# Shaping a minibinder for V-type ATP synthase subunit F

How can a small helical protein cover an oily surface while also satisfying the charges and exposed backbone around it? That is the problem posed by this site on bacterial V-type ATP synthase subunit F, where helices, strands and loops present a mixture of nonpolar and polar groups.

Target sequence: MDTCRMAIIGDEETLLPFLALGVEVHPASDEKEAERIFARLTKSKELTVIFITERFYPTLKEEIDRIAYEPLPSVVLIPDVSGSRGFGLANIRATVKKAAGRDIIGEAKEE

Starting binder, 65 residues in three helices: SPPLTEDQAKAKARVDKAVRIVRGYEGSSSPRIQRMVKAAFIAPRFARGEIDFAEVKRLAMEVAQ

Predicted starting complex, target first:
Amino acid sequence: MDTCRMAIIGDEETLLPFLALGVEVHPASDEKEAERIFARLTKSKELTVIFITERFYPTLKEEIDRIAYEPLPSVVLIPDVSGSRGFGLANIRATVKKAAGRDIIGEAKEE
Amino acid sequence: SPPLTEDQAKAKARVDKAVRIVRGYEGSSSPRIQRMVKAAFIAPRFARGEIDFAEVKRLAMEVAQ
């Protein structure tokens, strides 16, 4: 009996690879639709991880921050196909490097 | 050297939480769950900016195999 469920909310172009990976895909064409989808997915309490493209973060920020204190689901921001908007981790390695003068995530030596 | 911003610290914590949760499923005998575990490690790498979207597509094709 499998209980690991993952979903993604984003633009249709961003979602296609995740469908192949078995992630539940929820395309949203605008911020209102993304908000409705997110509310539905979090109400069910059945999801383990929800991925959200950065486009929708400004609209969903307060709800995402509130959920961060709950055990599940884990909400993760990902870049759109056009690249990072700076709300997620996409540039954190560069930011940390600039702040510390080296890569404190340590990935430079794992290769 | 400025520290992580508040938003960046939250994003890191969310990715770390997701990875920890998914690792709890690594012992599953279900082929579906094993495929989803592989997928779950691809998404955090993309979220961290470690791979680009072209690489996500390539890896997704490999896992869906």

The complexes described here are computer models, and every binding outcome is a prediction drawn from them, not a measurement. Each mutant carries one substitution in the binder and is compared with the reference, the best design up to that point. The starting binder is the first reference.

## Helix 2 and its flanking loops

What happens when Phe46Arg replaces an aromatic ring in helix 2 with a charged side chain?

Result: The mutant scores below the reference. The binder's Phe46 rests against target Ile78 and Pro79, whereas the arginine version cannot be placed reliably on the target. These nonpolar neighbors probably suit a ring better than a charge that needs water or a partner.

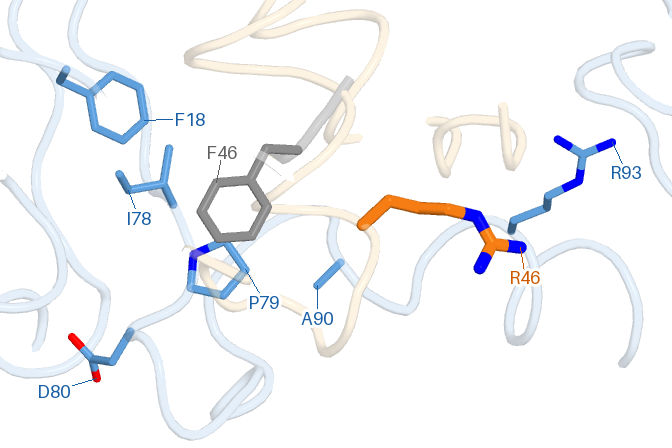
Phe46Arg laid onto the earlier pose near target Phe18, Ile78, Pro79 and Asp80, with the old side chain gray, the new one orange and target residues blue. These views use one predicted model apiece and draw its polar contacts as dashes; the text counts only contacts that most of the models share.

How does Ile33Ser, near the start of helix 2, affect the design?

Result: It is predicted to be harmless, with no clear gain, and the reference stays. Isoleucine lies against target Asp2, which the smaller serine only grazes. Elsewhere, binder Phe46 picks up target Phe18. A hydrocarbon side chain beside an aspartate may have little to contribute.

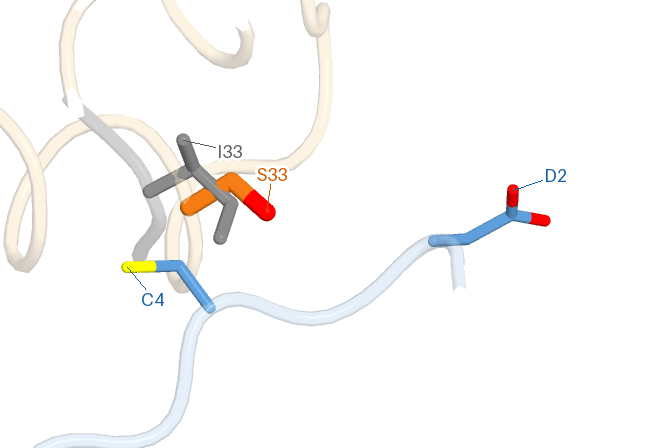
Ile33Ser beside target Asp2 and Cys4.

What does Gly49Ile do in the loop after helix 2?

Result: It is expected to reduce affinity. Glycine only brushes target Ala90, and the mutant has no dependable bound position, so no new contacts can be read. Glycine can adopt backbone angles that strain a branched residue, which may matter in this turn.

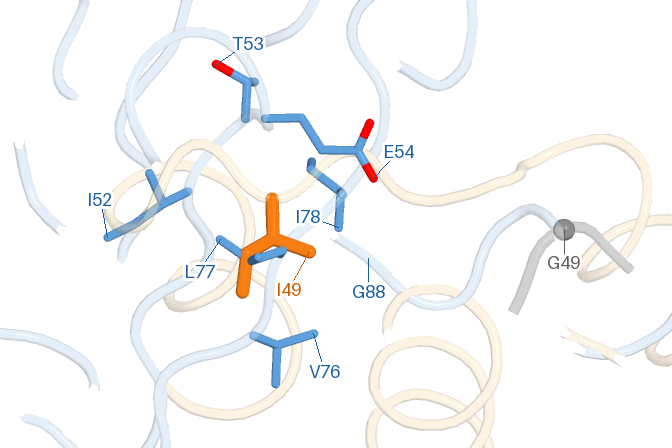
Gly49Ile laid onto the earlier pose, with target Val76, Leu77, Ile78 and Gly88.

And Ser30Gly, in the loop before helix 2?

Result: This mutant scores below the reference. Serine makes only glancing contact with target Asp2, yet with glycine the placement of the binder becomes uncertain. So faint a contact does not explain the result, though a looser loop might.

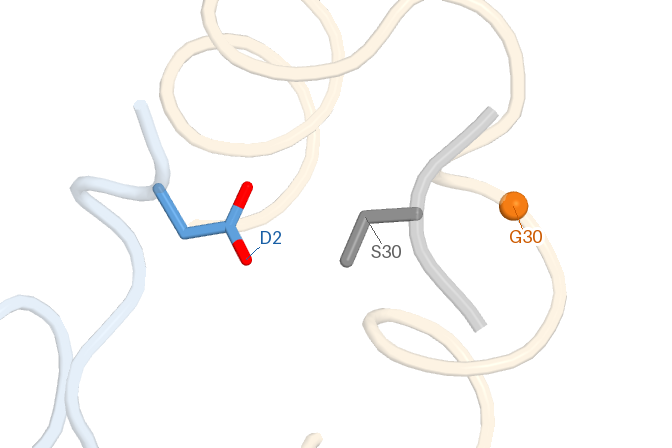
Ser30Gly laid onto the earlier pose near target Asp2.

What follows from Phe46Trp, which exchanges one aromatic side chain for another?

Result: It is expected to enhance affinity greatly, and the mutant becomes the reference. Tryptophan keeps the contacts with target Ile78 and Pro79 and extends to Thr14 and Phe18. Binder Ala43 also meets target Phe18, while binder Ile42 and Val56 ease away from target Leu21 and Phe18, respectively. Taken with the arginine mutant, this suggests a mostly nonpolar hollow that the double ring fills more completely.

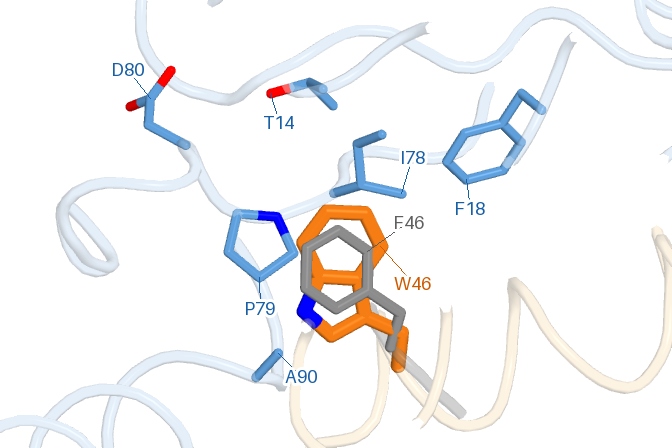
Phe46Trp among target Thr14, Phe18, Ile78 and Pro79.

How does the same residue fare one position along, as Ala47Trp?

Result: It is predicted to be very harmful. The backbone of binder Ala47 hydrogen-bonds to that of target Ala90, and with tryptophan no convincing complex emerges. Where two main chains approach this closely, there is probably little room for a large ring.

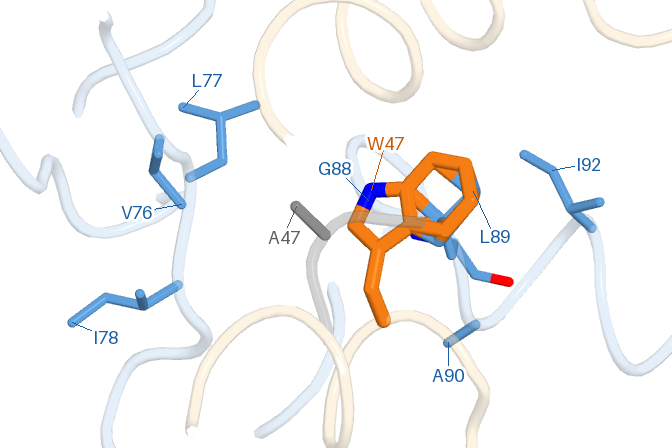
Ala47Trp with target Leu77, Ile78, Leu89 and Ala90.

What is the effect of Arg48Val, at the end of helix 2?

Result: The mutant scores about level with the reference and is not kept. Arginine lies against target Leu89, whereas valine touches target Arg93 and Val96 and makes a backbone hydrogen bond to Arg93. Binder Glu50 gains target Lys97, but binder Arg14 loses its salt bridge to target Asp65 and its backbone bond to Ser74. These and other shifts appear to cancel out.

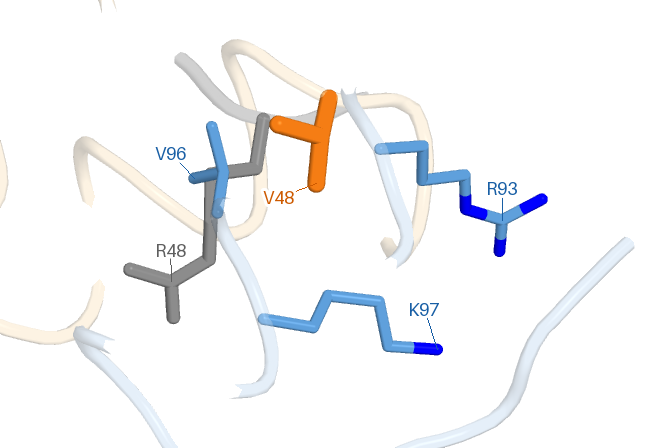
Arg48Val near target Arg93, Val96 and Lys97, with the old binder laid onto the new pose.

## Helices 1 and 3

What happens when Lys57Ile removes a charge from helix 3?

Result: The substitution is predicted to be harmful. Both side chains lie against target Pro17, so the contacts do not explain the difference. Lysine may simply suit the spot better, offering a hydrocarbon stem to the proline and a charged tip to water.

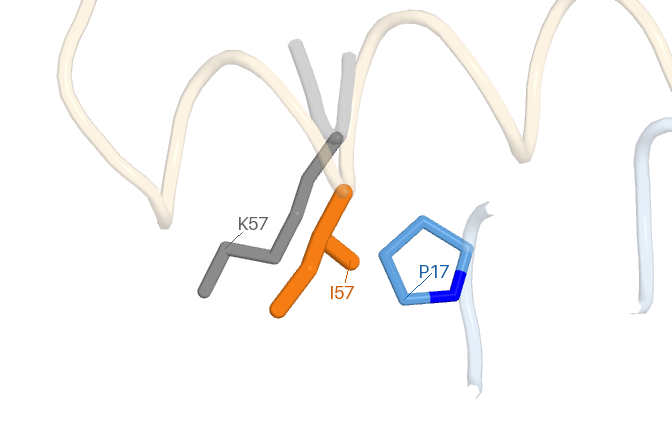
Lys57Ile beside target Pro17.

How does the design respond to Asp7Ala, early in helix 1?

Result: Predicted affinity is essentially unchanged, and the reference stays. Aspartate only skims target Tyr57, Lys61 and Phe87, and alanine has no lasting contact. Binder Lys17 also loses a hydrogen bond to the backbone of target Pro71. The short acid seems to contribute little from where it sits.

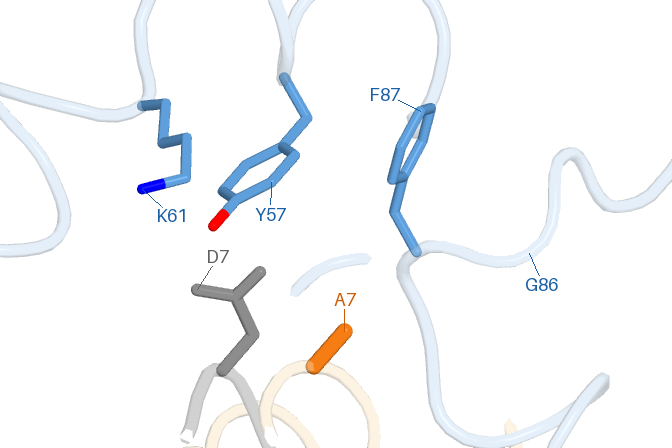
Asp7Ala near target Tyr57, Lys61 and Phe87.

What does Tyr25Pro do at the other end of that helix?

Result: It scores far below the reference. Tyrosine covers target Cys4, while the proline mutant finds no reliable binding position. Proline removes the aromatic surface and also lacks the backbone NH that a helix uses for hydrogen bonding, so both packing and local shape may suffer.

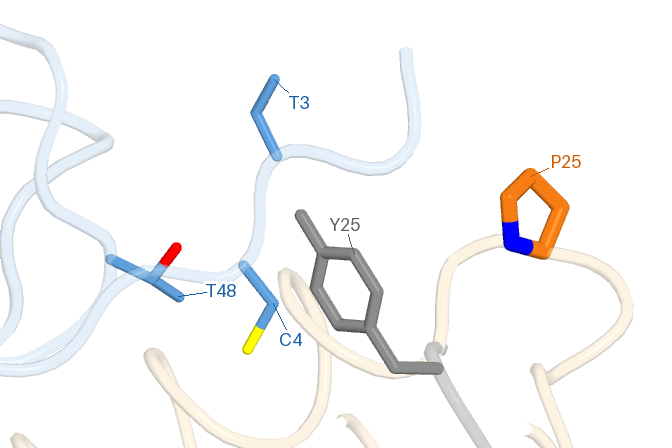
Tyr25Pro laid onto the earlier pose near target Thr3, Cys4 and Thr48.

What about Lys17Ile, in the middle of helix 1?

Result: It is expected to reduce affinity sharply. The binder's lysine hydrogen-bonds to the backbone of target Glu70 and Pro71 and rests against Ser74. With isoleucine, the modeled complex becomes uncertain. Exposed carbonyl oxygens in a loop welcome an ammonium group, and a hydrocarbon side chain has no hydrogen bond to offer them, which likely accounts for the drop.

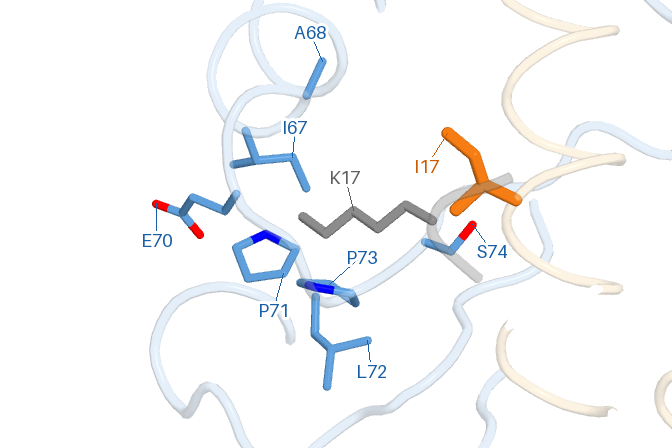
Lys17Ile beside target Glu70, Pro71, Pro73 and Ser74.

## Along the faces of helices 1 and 2

How does helix 2 respond to Ile42Tyr?

Result: The substitution is predicted to be strongly harmful. In the reference, isoleucine is only just in touch with target Leu21, and the tyrosine mutant cannot be positioned with confidence. The old contact says little about why, but a bulky ring could disturb the arrangement of the binder's own helices.

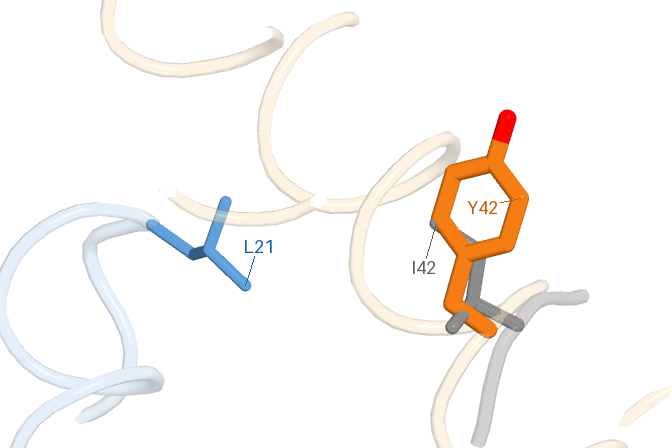
Ile42Tyr near target Leu21.

What changes when Asp7Glu lengthens the acid in helix 1?

Result: The mutant scores above the reference and replaces it, carrying Phe46Trp/Asp7Glu. Where aspartate hardly reaches the target, glutamate forms a hydrogen bond with target Tyr57 and a salt bridge with Lys61. The extra methylene probably brings the charge into range, which would also explain why removing the aspartate makes little difference.

Other contacts shift too. Binder Lys17 trades the backbone of target Pro71 for those of Ile67 and Pro73, and binder Met36 gains a backbone hydrogen bond with target Leu21. Binder Arg14 loses its bonds to target Asp65 and Ser74.

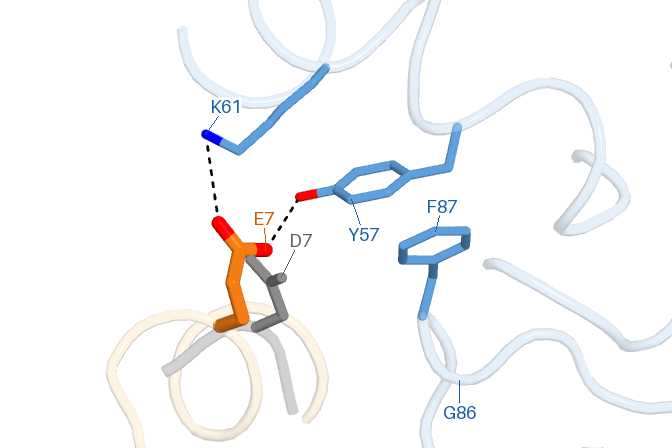
Asp7Glu with target Tyr57, Lys61 and Phe87.

What is the effect of Ala43Gln, within helix 2?

Result: A large loss of affinity is predicted. Alanine nestles against target Phe18 and Phe51, and the glutamine mutant yields no trustworthy complex. A methyl group suits a snug aromatic setting, whereas glutamine probably crowds it and buries an amide without partners.

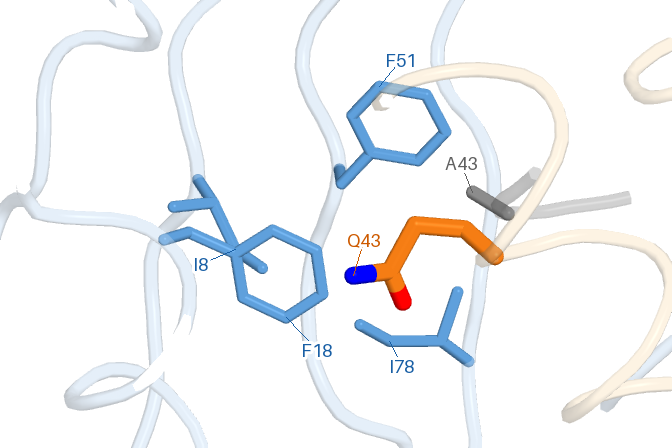
Ala43Gln among target Ile8, Phe18, Phe51 and Ile78.

How does Tyr25Trp fare at the end of helix 1?

Result: It scores below the reference. Tryptophan retains tyrosine's contact with target Cys4 and adds Met6 and Thr48, while binder Arg14 and Ala18 gain backbone hydrogen bonds to target Ser74. However, binder Ala40 loses its contact with target Met6. The larger ring may displace existing packing, so touching more of the target need not mean a better fit.

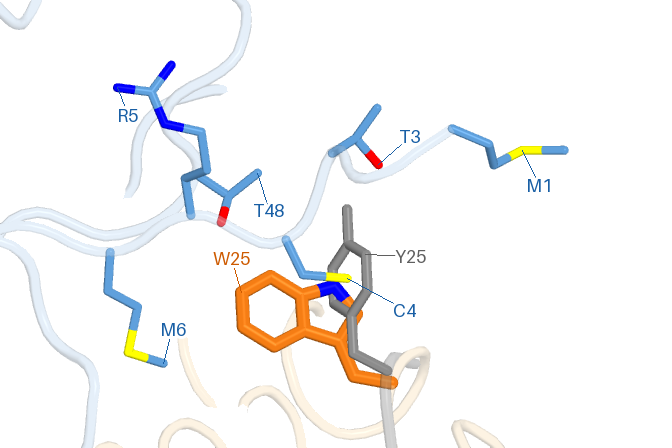
Tyr25Trp with target Cys4, Met6 and Thr48.

## Facing the target's helices and strands

What does Val56Leu do in helix 3?

Result: It is expected to reduce affinity. Valine touches target Pro17, and leucine reaches both Pro17 and Phe18, but the backbone hydrogen bond between binder Met36 and target Leu21 disappears. The longer side chain may nudge the surrounding packing out of place, although the contacts do not settle the cause.

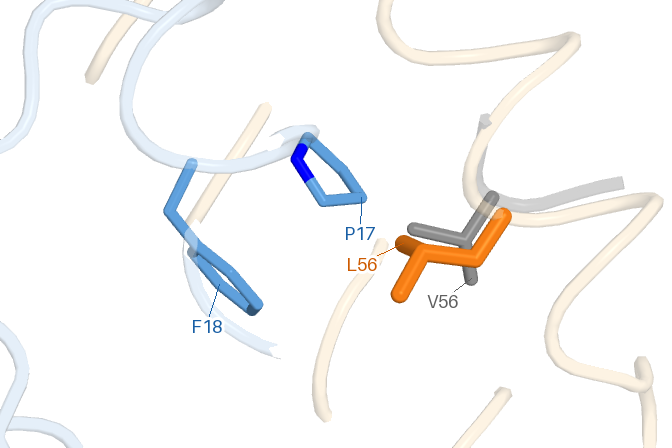
Val56Leu beside target Pro17 and Phe18.

What happens with Ile42Trp, back in helix 2?

Result: The mutant falls far below the reference in score. Tryptophan presses against target Leu21, which isoleucine only grazes. Binder Arg14 and Ala18 gain backbone bonds to target Ser74, while binder Met36 loses its bond to Leu21. Since tyrosine also does badly here, the position seems ill suited to large rings, even one that adds target contact.

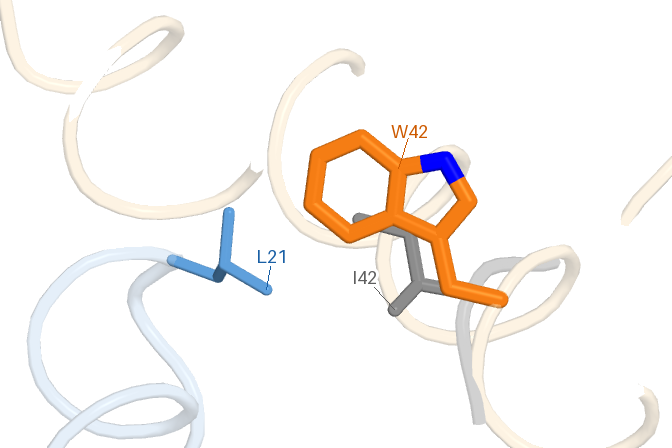
Ile42Trp near target Leu21.

How does Arg14Gln, a switch from charged to neutral in helix 1, turn out?

Result: It is predicted to be harmful. Arginine lies along target Ile64 and Val75. Glutamine keeps Val75, hydrogen-bonds to the backbone of Ala68 and Val75, and makes a backbone bond to Ser74, but gives up Ile64. Binder Lys17 also switches from the backbone of target Ile67 to that of Ala68, and binder Met36 loses its bond to target Leu21. The new hydrogen bonds may not repay the loss of arginine's long stem and its charge near target Asp65.

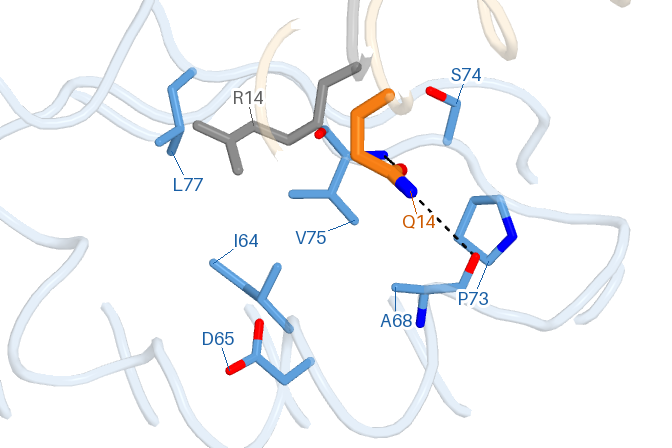
Arg14Gln with target Ile64, Asp65, Ala68, Ser74 and Val75.

What follows from Pro44Phe, inside helix 2?

Result: The substitution is predicted to be helpful, and the mutant becomes the reference. Proline has no consistent target contact, whereas phenylalanine settles against target Phe51. Binder Met36 gains target Val23 and binder Val56 gains target Phe18, although Met36 loses its bond to target Leu21 and binder Lys17 its bonds to target Ile67 and Pro73. Ring-to-ring packing is a plausible source of the gain, and removing a proline may also make the helix more regular.

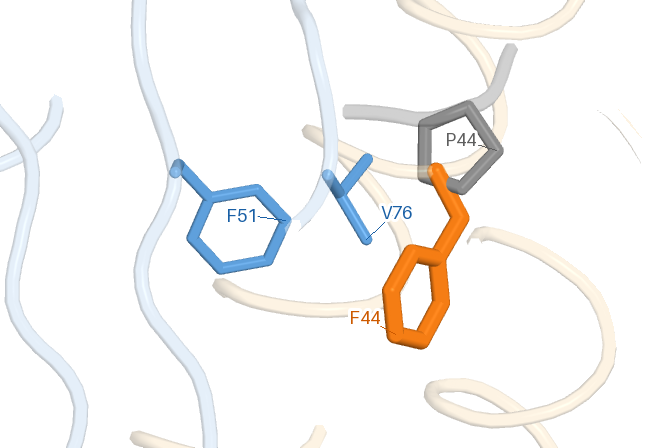
Pro44Phe beside target Phe51 and Val76.

## What this target wants from a binder

The best design overall is Asp7Glu/Pro44Phe/Phe46Trp. It scores far above the starting binder, and its interface is modeled with confidence.

Final sequence: SPPLTEEQAKAKARVDKAVRIVRGYEGSSSPRIQRMVKAAFIAFRWARGEIDFAEVKRLAMEVAQ

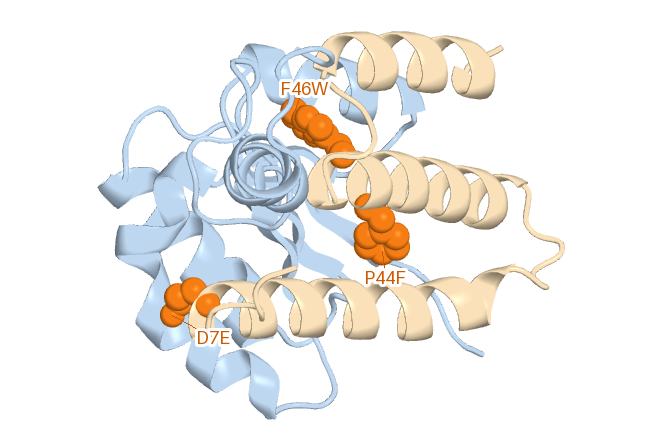
The final complex, with the target pale blue, the binder pale orange and the side chains that differ from the start shown as orange spheres.

At the nonpolar center, the predictions favor large rings in specific places: binder Trp46 against target Thr14, Phe18, Ile78 and Pro79, and binder Phe44 against target Phe51. Beside them they favor alanine at binder positions 43 and 47, and at 42 they prefer isoleucine to a ring. Helix 3 covers target Pro17, with Val56 and Lys57 preferred to the alternatives tested. Binder Phe53 and Ala60 also share that surface, though neither is tested here.

Along helix 1, the predictions favor polar side chains with enough reach. Binder Glu7 meets target Tyr57 and Lys61, Lys17 bonds to the backbone of the target loop at Glu70, and Arg14 lies over target Ile64 and Val75, pairing with Asp65 in the final model. Binder Tyr25 is preferred to either proline or tryptophan against target Cys4.

Binder positions 33 and 48 tolerate the substitutions tested, while the loops do better with Ser30 and Gly49 left in place. The predictions argue against putting a charge into the nonpolar hollow at 46, removing the hydrogen-bond donor at 17, or adding bulk at 42, 43 or 47. They favor a larger side chain only where the target appears to offer both room and matching chemistry.